The target was the PGDYG protein, or possibly one domain of it. The site in question combined helical residues, a run of strand residues and the loops around them, and the binder was a 124-residue nanobody.

Target sequence: MNYKVEVKCQAVQFDGNLVNMPNWFLDRFAVAKQNNEWLLFDDDNGESVIQLGDYVVLYPDDGLEIVPADVFATRFTAYA

Starting nanobody: QVQLQESGGGLVQAGGSLRLSCAASGRTDSIYSMGWFRQAPGKEREFVAAIKWRNGRTYDADSVKGRFAISRDNAKNTVYLQMNSLKPEDTAVYYCAALLIDYYSDDGEGPYYWGQGTQVTVSS

Predicted complex (target, then binder):
């Protein structure tokens, strides 16, 4: 038998401007810019390289995924 | 505007220690993070360590993990970089940097506010 389950997550598109980031991002992560790349730091997931336009996705189990915008548009659906 | 003033650089023997300081003034209430970058001759500027202002958590580059420690003085807008077990490859100009929470750039550039830099030289 094949199964699927929907998993709710929080996500925000990173644009290099902290003023656009929601509080759950600002409370949990730190960012730094090194040369032409951005670094994102998390206590549970360590250091990740992110690109402008990537989505930072946080799952309920504290899992972190960095998702390119075109992939995010195909894999994720907003809900109210 | 934020202004940053570094101090504490100098010449030290390999295996020695130095402590860098950086005092912030101006729009210090908008600081998201402060930290240290370094630039060795002929190399690009690289991240060393940062401290997040909201919760005081610290982040280190792998190259300095276990040897360098960033901290802040909560009563002063000052961060410190304690550098231990120094190696000749740590020789660089060390820059204090501040990233403000309300910074905006149309093209996504996030220029830090920078200090003028302080030279650290580690002799073998």
């Amino acid at each position: 038998m094949n199964y699927k389950v929907e998993v709710k997550c929080q996500a925000v598109q990173f644009d290099g401007n902290l003023v656009n980031m929601p509080n759950w991002f600002l409370d949990r992560f730190a960012v730094a810019k090194q040369n032409n790349e951005w670094l994102l730091f998390d206590d549970d997931n360590g250091e990740s390289v992110i690109q402008l336009g990537d989505y930072v996705v946080l799952y309920p189990d504290d899992g972190l995924e960095i998702v390119p915008a075109d992939v995010f548009a195909t894999r994720f659906t907003a809900y109210a | 505007q934020v202004q940053l003033q570094e101090s504490g650089g100098g010449l030290v023997q390999a295996g020695g220690s130095l402590r860098l300081s950086c005092a912030a003034s101006g729009r210090t209430d908008s600081i998201y993070s402060m930290g240290w970058f370094r630039q060795a001759p002929g190399k690009e500027r690289e991240f060393v360590a940062a401290i997040k202002w909201r919760n005081g958590r610290t982040y280190d580059a792998d190259s300095v993990k276990g040897r360098f420690a960033i901290s802040r003085d909560n009563a002063k807008n000052t961060v410190y970089l304690q550098m231990n077990s120094l190696k000749p490859e740590d020789t660089a100009v060390y820059y204090c940097a501040a990233l403000l929470i309300d910074y905006y750039s149309d093209d996504g550039e996030g220029p830090y506010y920078w200090g003028q830099g302080t030279q650290v030289t580690v002799s073998s």

All structures and binding outcomes here came from prediction, and none was measured in an experiment. Numbering runs sequentially along each chain, with no antibody scheme. Substitutions were always in the nanobody, each made on the parent, meaning the best design up to that point.

The first variant was I101->Y in CDR3. The starting design had no reliable pose, so I101 had no known partners. With the larger, aromatic side chain, the nanobody was predicted to hold the target about as tightly as the parent did. The pose remained uncertain, and the parent stayed.

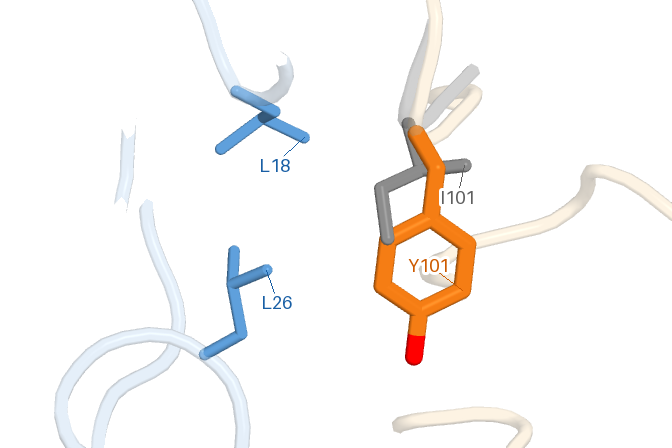
I101->Y near target L18 and L26, with the old side chain in gray, the new one in orange and target residues in blue. Here and below, any dashes link polar atoms that lie close in one sampled model; only those that persist from model to model count as bonds in the text.

Y32->D + L100->V + Y112->R changed one CDR1 and two CDR3 residues, none with assignable contacts. This variant engaged the target about as strongly as the parent in the model and was set aside. With neither design convincingly docked, the tie said little about whether those residues mattered.

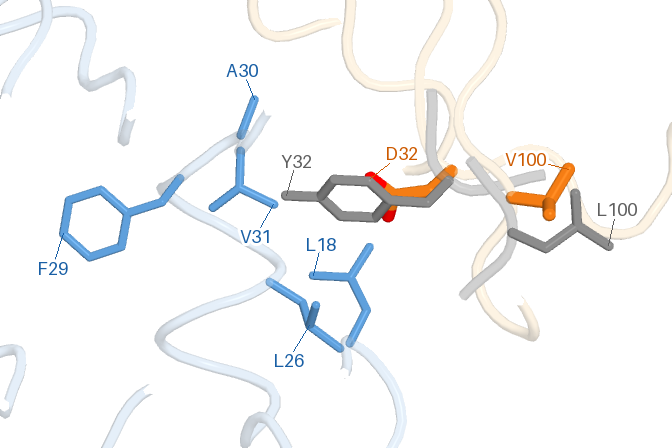
Y32->D and L100->V with target L18, L26, F29, A30 and V31.

Y32->V alone swapped the CDR1 ring, whose partners were still unknown, for a small branched side chain. The prediction was a worse binder. Lost aromatic surface might have been responsible, but there was no dependable pose to check.

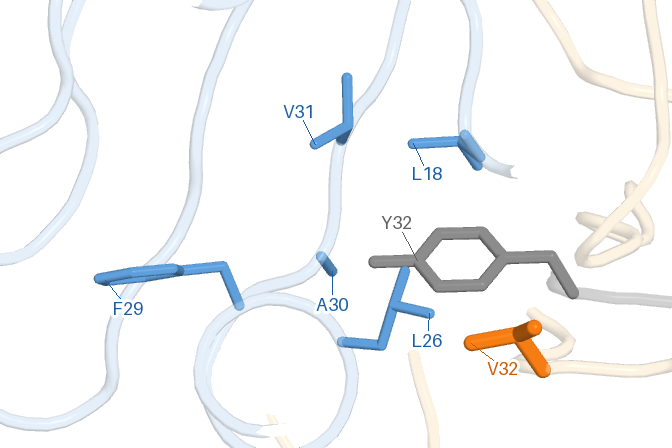
Y32->V with target L18, L26, F29, A30 and V31.

N55->M made a polar CDR2 residue, also without known contacts, hydrophobic. Computed binding resembled that of the parent, and no clear pose emerged, so the asparagine stayed.

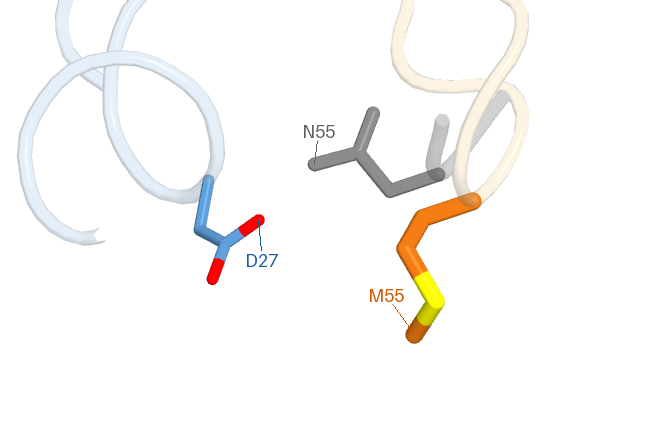
N55->M beside target D27.

Y103->V + G110->E + Y112->W altered three CDR3 residues whose placement on the target was unresolved. The nanobody ended up binding worse in the prediction. It still lacked a reliable pose, and no single substitution could be blamed.

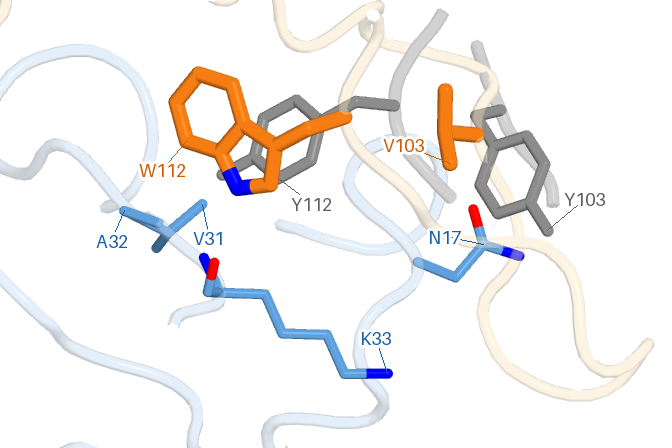
Y112->W and Y103->V with target N17, V31, A32 and K33.

Y32->M + I101->L + D102->E kept the hydrophobic or acidic character of three CDR residues, again with no established partners, while changing their shapes. Predicted binding went down. No contacts were available to explain it, and the starting design remained the parent.

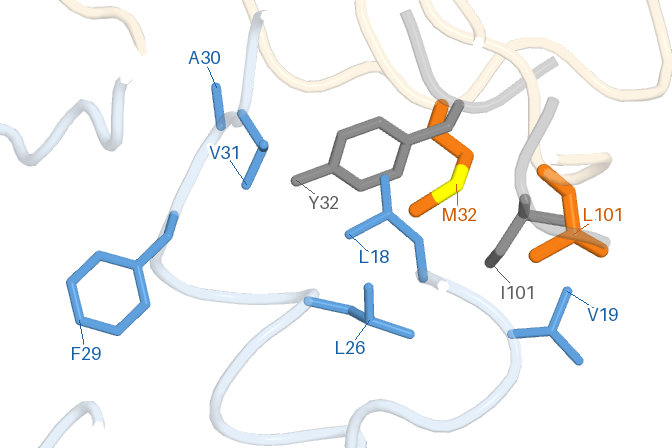
Y32->M and I101->L with target L18, V19, L26, F29, A30 and V31.

Y103->R replaced a CDR3 aromatic of unknown placement with a long, positively charged side chain. The nanobody was now predicted to hold on more tightly, and this became the parent. Its pose was clear enough to read, yet R103 made no consistent target contact. The benefit may have been indirect, perhaps through loop conformation or attraction to an acidic target.

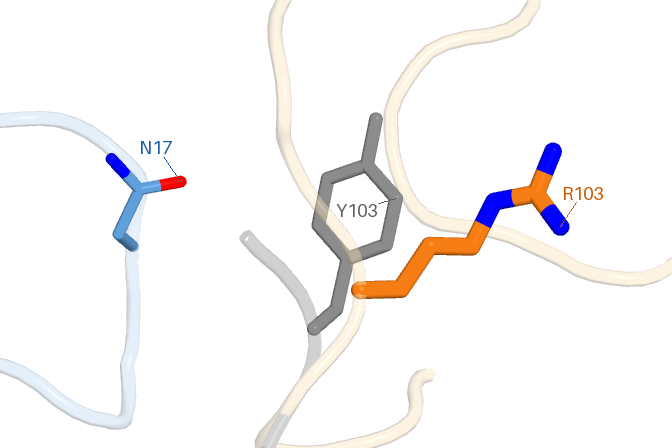
Y103->R near target N17.

Y32->F + Y104->S + S105->L changed three interface residues. Y32 had rested against target L18 and L26 and hydrogen bonded to the target's F29 backbone. In CDR3, Y104 had lain against target N17, while S105 had touched target G16 and W38 and bonded through its backbone to N17. The variant was predicted to engage less strongly than the parent, and the pose became unreliable. The missing hydroxyl at 32, the missing ring at 104 and added bulk at 105 were all plausible causes.

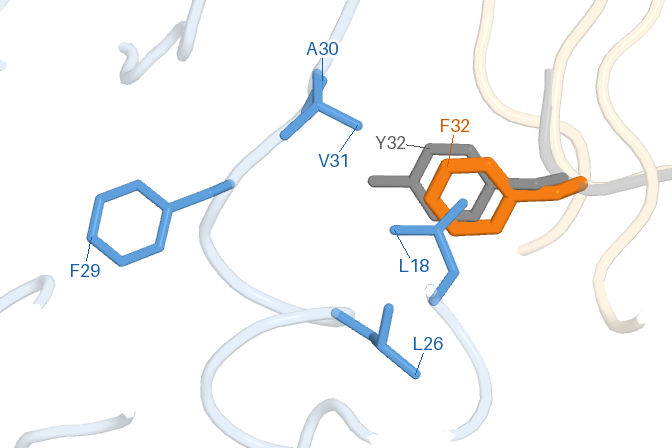
Y32->F, laid onto the parent's pose, with target L18, L26, F29, A30 and V31.

Y32->N changed only the tyrosine that contacted target L18, L26 and F29. The model gave a far worse binder, with no trustworthy pose. Asparagine can hydrogen bond, but it is short and offers leucines little hydrophobic surface. Together with the valine result, this suggested that the position needed tyrosine's ring and reach.

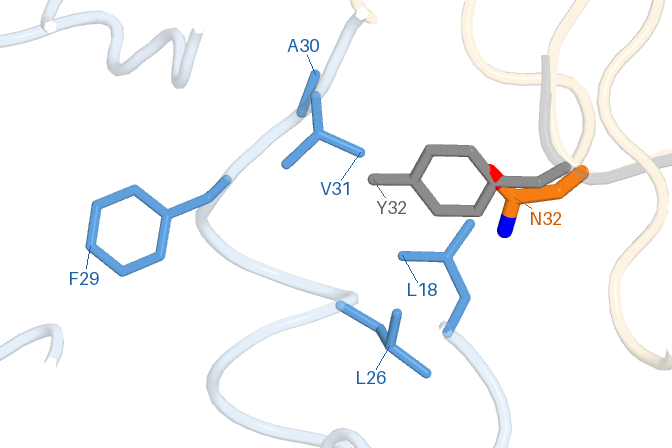
Y32->N, laid onto the parent's pose, with target L18, L26, F29, A30 and V31.

L100->D put an acid in place of a CDR3 leucine that only grazed target L18. Predicted binding surpassed that of the parent, and the substitution was carried forward alongside R103.

D100 also just grazed L18, and the differences lay elsewhere. Nanobody E109 gained a salt bridge to target K33, K52 settled against target F29, and Y32 bonded to the target's L26 backbone. The E44 hydrogen bond to target N35 was lost, as was packing of I101 on target L18 and P111 on target W38. The aspartate probably helped by shifting how the loop sat.

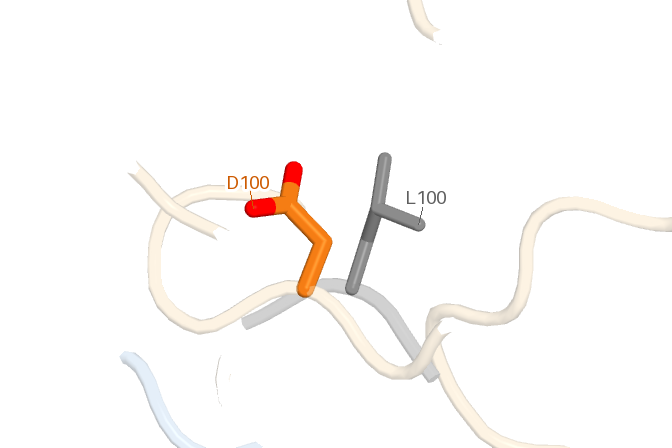
L100->D, with no target residue close enough to be drawn.

I101->Y was then tried on this parent, where I101 packed against target L26 and shared a backbone hydrogen bond with target V19. The nanobody ended up with worse predicted binding, so the isoleucine stayed. Y101 lay against target L18 instead, without either earlier contact. Y32 moved from target L26 toward V31, and K52 left target F29, although the E44 and P111 contacts returned. In this background the ring seemed to displace more than it added.

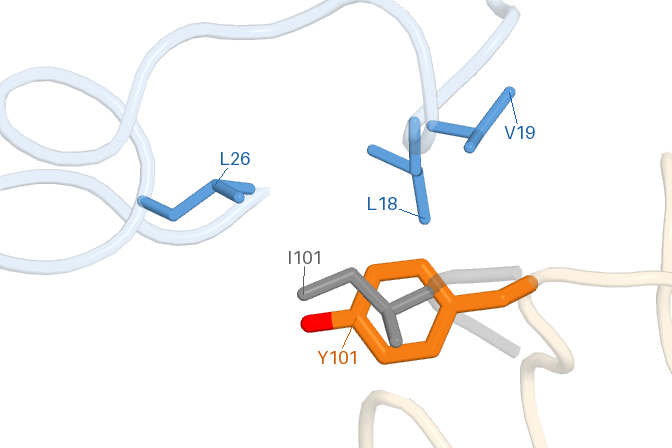
I101->Y with target L18, V19 and L26.

G108->D added a charged side chain to a CDR3 glycine that brushed target K33, W38 and L52. Modelled binding went down, and it was dropped. D108 found no stable partner, not even the target lysine. Some packing appeared elsewhere, but the E109 salt bridge, K52 on target F29 and Y112 on target W38 all disappeared. Glycine may have allowed a loop shape that aspartate disfavored.

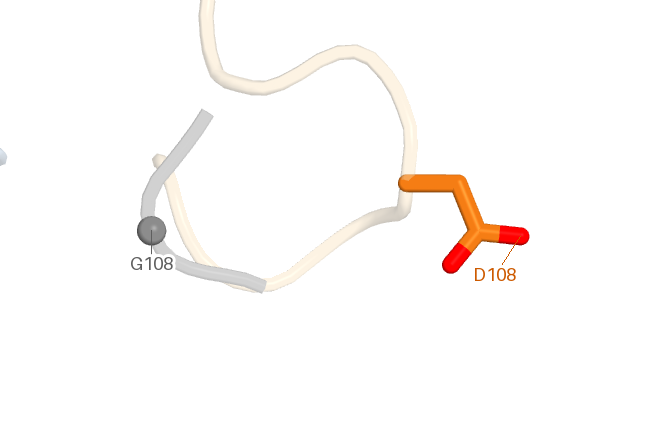
G108->D, with the parent laid onto the new pose and no target residue close enough to be drawn.

E109->W replaced the CDR3 glutamate that formed the salt bridge with target K33. The nanobody was expected to hold on far more loosely, and no reliable pose survived. Tryptophan could not supply the complementary charge, and its bulk may also have disturbed the loop.

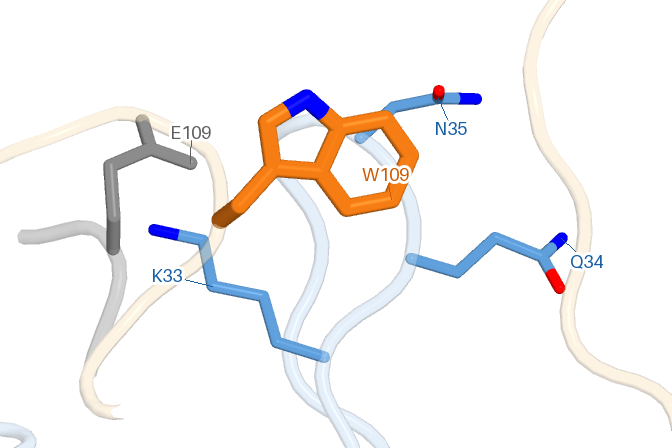
E109->W with target K33, Q34 and N35.

D100->T + D102->R + R103->K changed three CDR3 residues at the interface's edge: D100 skimmed target L18, D102 target V19, and R103 target N17 and V19. This variant engaged the target far less strongly in the model and had no clear pose. Such light contacts did not account for the drop. Removing two acids and adding a base may have upset the loop, though the substitutions could not be separated.

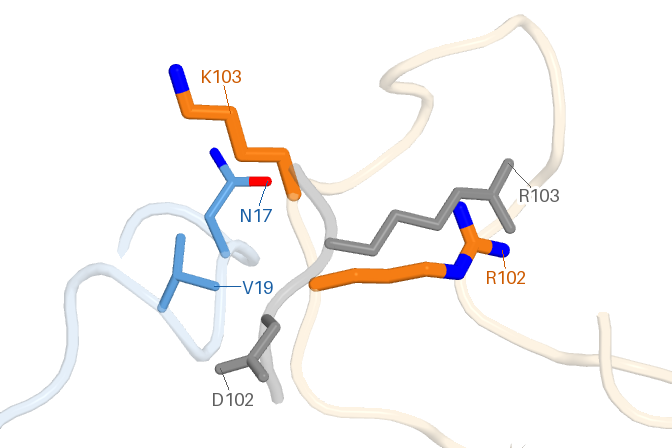
R103->K and D102->R with target N17 and V19.

Y112->W enlarged a CDR3 tyrosine that packed against target K33 and W38 and hydrogen bonded to the K33 backbone. It was a far worse binder by prediction, with no dependable pose. Aromaticity alone was apparently insufficient, perhaps because the larger indole could not reproduce the hydroxyl's bond.

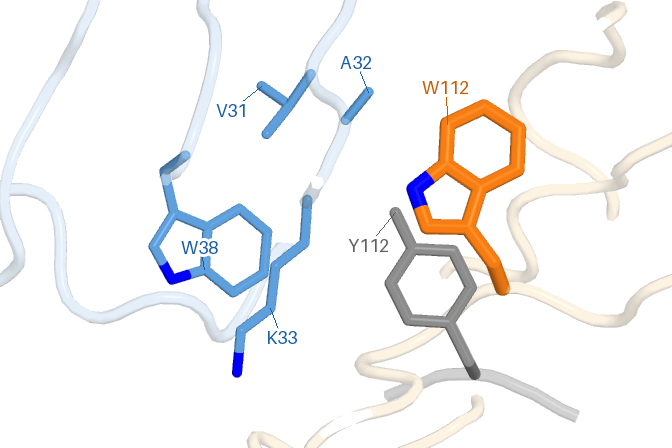
Y112->W with target V31, A32, K33 and W38.

Y104->L exchanged the ring lying against target N17 for an aliphatic side chain. Computed binding resembled the parent's, so the tyrosine was kept. L104 still packed on N17, suggesting that either hydrophobic side chain would serve.

Nanobody E44, N55 and Y59 gained hydrogen bonds to target N35, D27 and V31 respectively, while the I101 backbone bond, the E109 salt bridge and Y112 packing on target W38 were lost. So the salt bridge could apparently be compensated for, and its loss was probably not the whole story with tryptophan at 109.

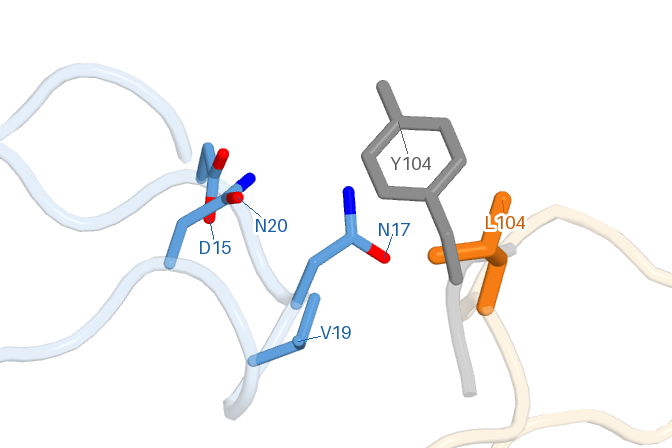
Y104->L with target D15, N17, V19 and N20.

Y112->L put leucine where the tyrosine met target K33 and W38. Predicted binding ended up far worse, and the pose dissolved. With both a larger aromatic and a smaller aliphatic faring badly, the position seemed to require tyrosine's particular combination of flat ring and hydroxyl.

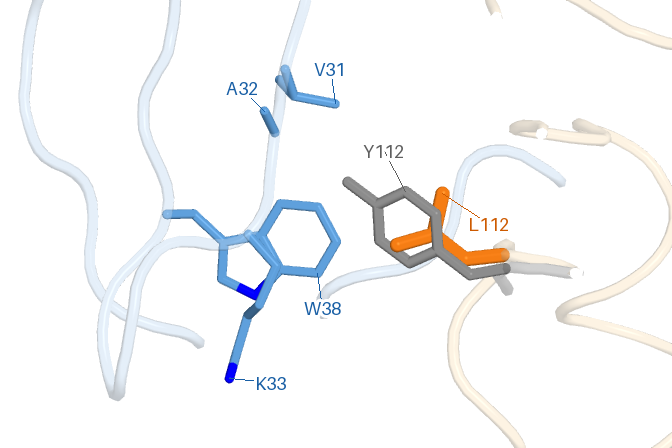
Y112->L, laid onto the parent's pose, with target V31, A32, K33 and W38.

R57->Q + I101->Y + P111->D combined one CDR2 and two CDR3 substitutions. R57 had formed a salt bridge with target D43, I101 had contacted target V19 and L26, and P111 had leaned on target N17. Predicted binding went up, and all three were kept.

Q57 made only glancing contacts, including target F41 and D43, and D111 had no lasting partner. Y101, however, now packed across target L18, V19 and L26. Y32 gave up its L26 and F29 contacts to pack on target V31 and bond to its backbone, and R54 packed against target D27. Since tyrosine at 101 had been neutral or harmful alone, its companions may have let the loops accommodate it, but no variant showed which deserved the credit.

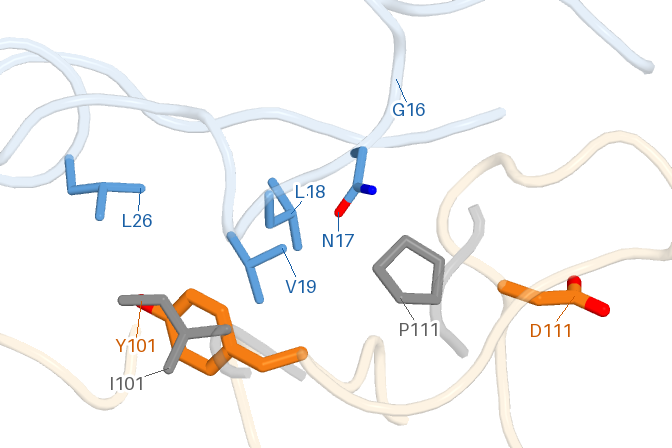
I101->Y and P111->D with target G16, N17, L18, V19 and L26.

That variant was the best overall. It carried R57->Q + L100->D + I101->Y + Y103->R + P111->D, had a confidently modelled interface, and was predicted to bind far better than the start.

Final nanobody: QVQLQESGGGLVQAGGSLRLSCAASGRTDSIYSMGWFRQAPGKEREFVAAIKWRNGQTYDADSVKGRFAISRDNAKNTVYLQMNSLKPEDTAVYYCAALDYDRYSDDGEGDYYWGQGTQVTVSS

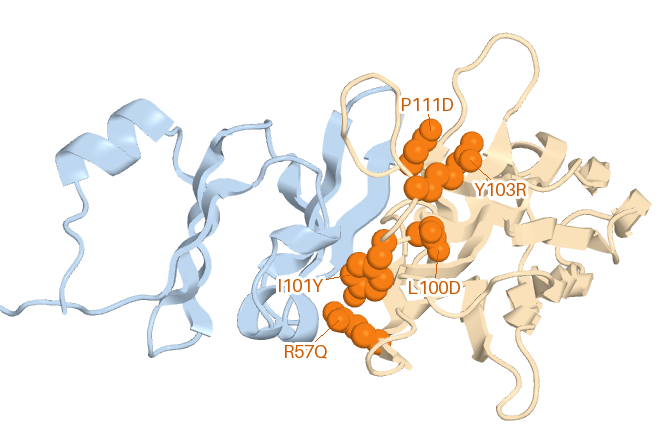
The final complex, with the target in pale blue, the nanobody in pale orange and the side chains that differ from the start as orange spheres.

For this target, the predictions favored hydrophobic cover over L18, V19, L26 and V31, supplied by nanobody Y32, L99 and, in the right background, Y101. Around target K33 they favored tyrosine at nanobody 112 and glutamate at 109, which in the final model also hydrogen bonded to target W38. Against target N17, either tyrosine or leucine served at 104.

The final model also leaned on residues never substituted. Nanobody K52 bonded to the target backbone at L26, D27 and F29, R54 formed a salt bridge with target D27, and F47 and Y59 covered target F41. Framework F37 met target K33, and E44 and R45 met target N35. Nanobody D62 sat near target E47, a like-charge pairing left untested.

The predictions argued against shrinking nanobody Y32, replacing Y112, putting tryptophan at 109 or putting aspartate at 108. They favored keeping D100 and R103 even though those barely reached the target, probably because of their influence on how CDR3 presented its other residues.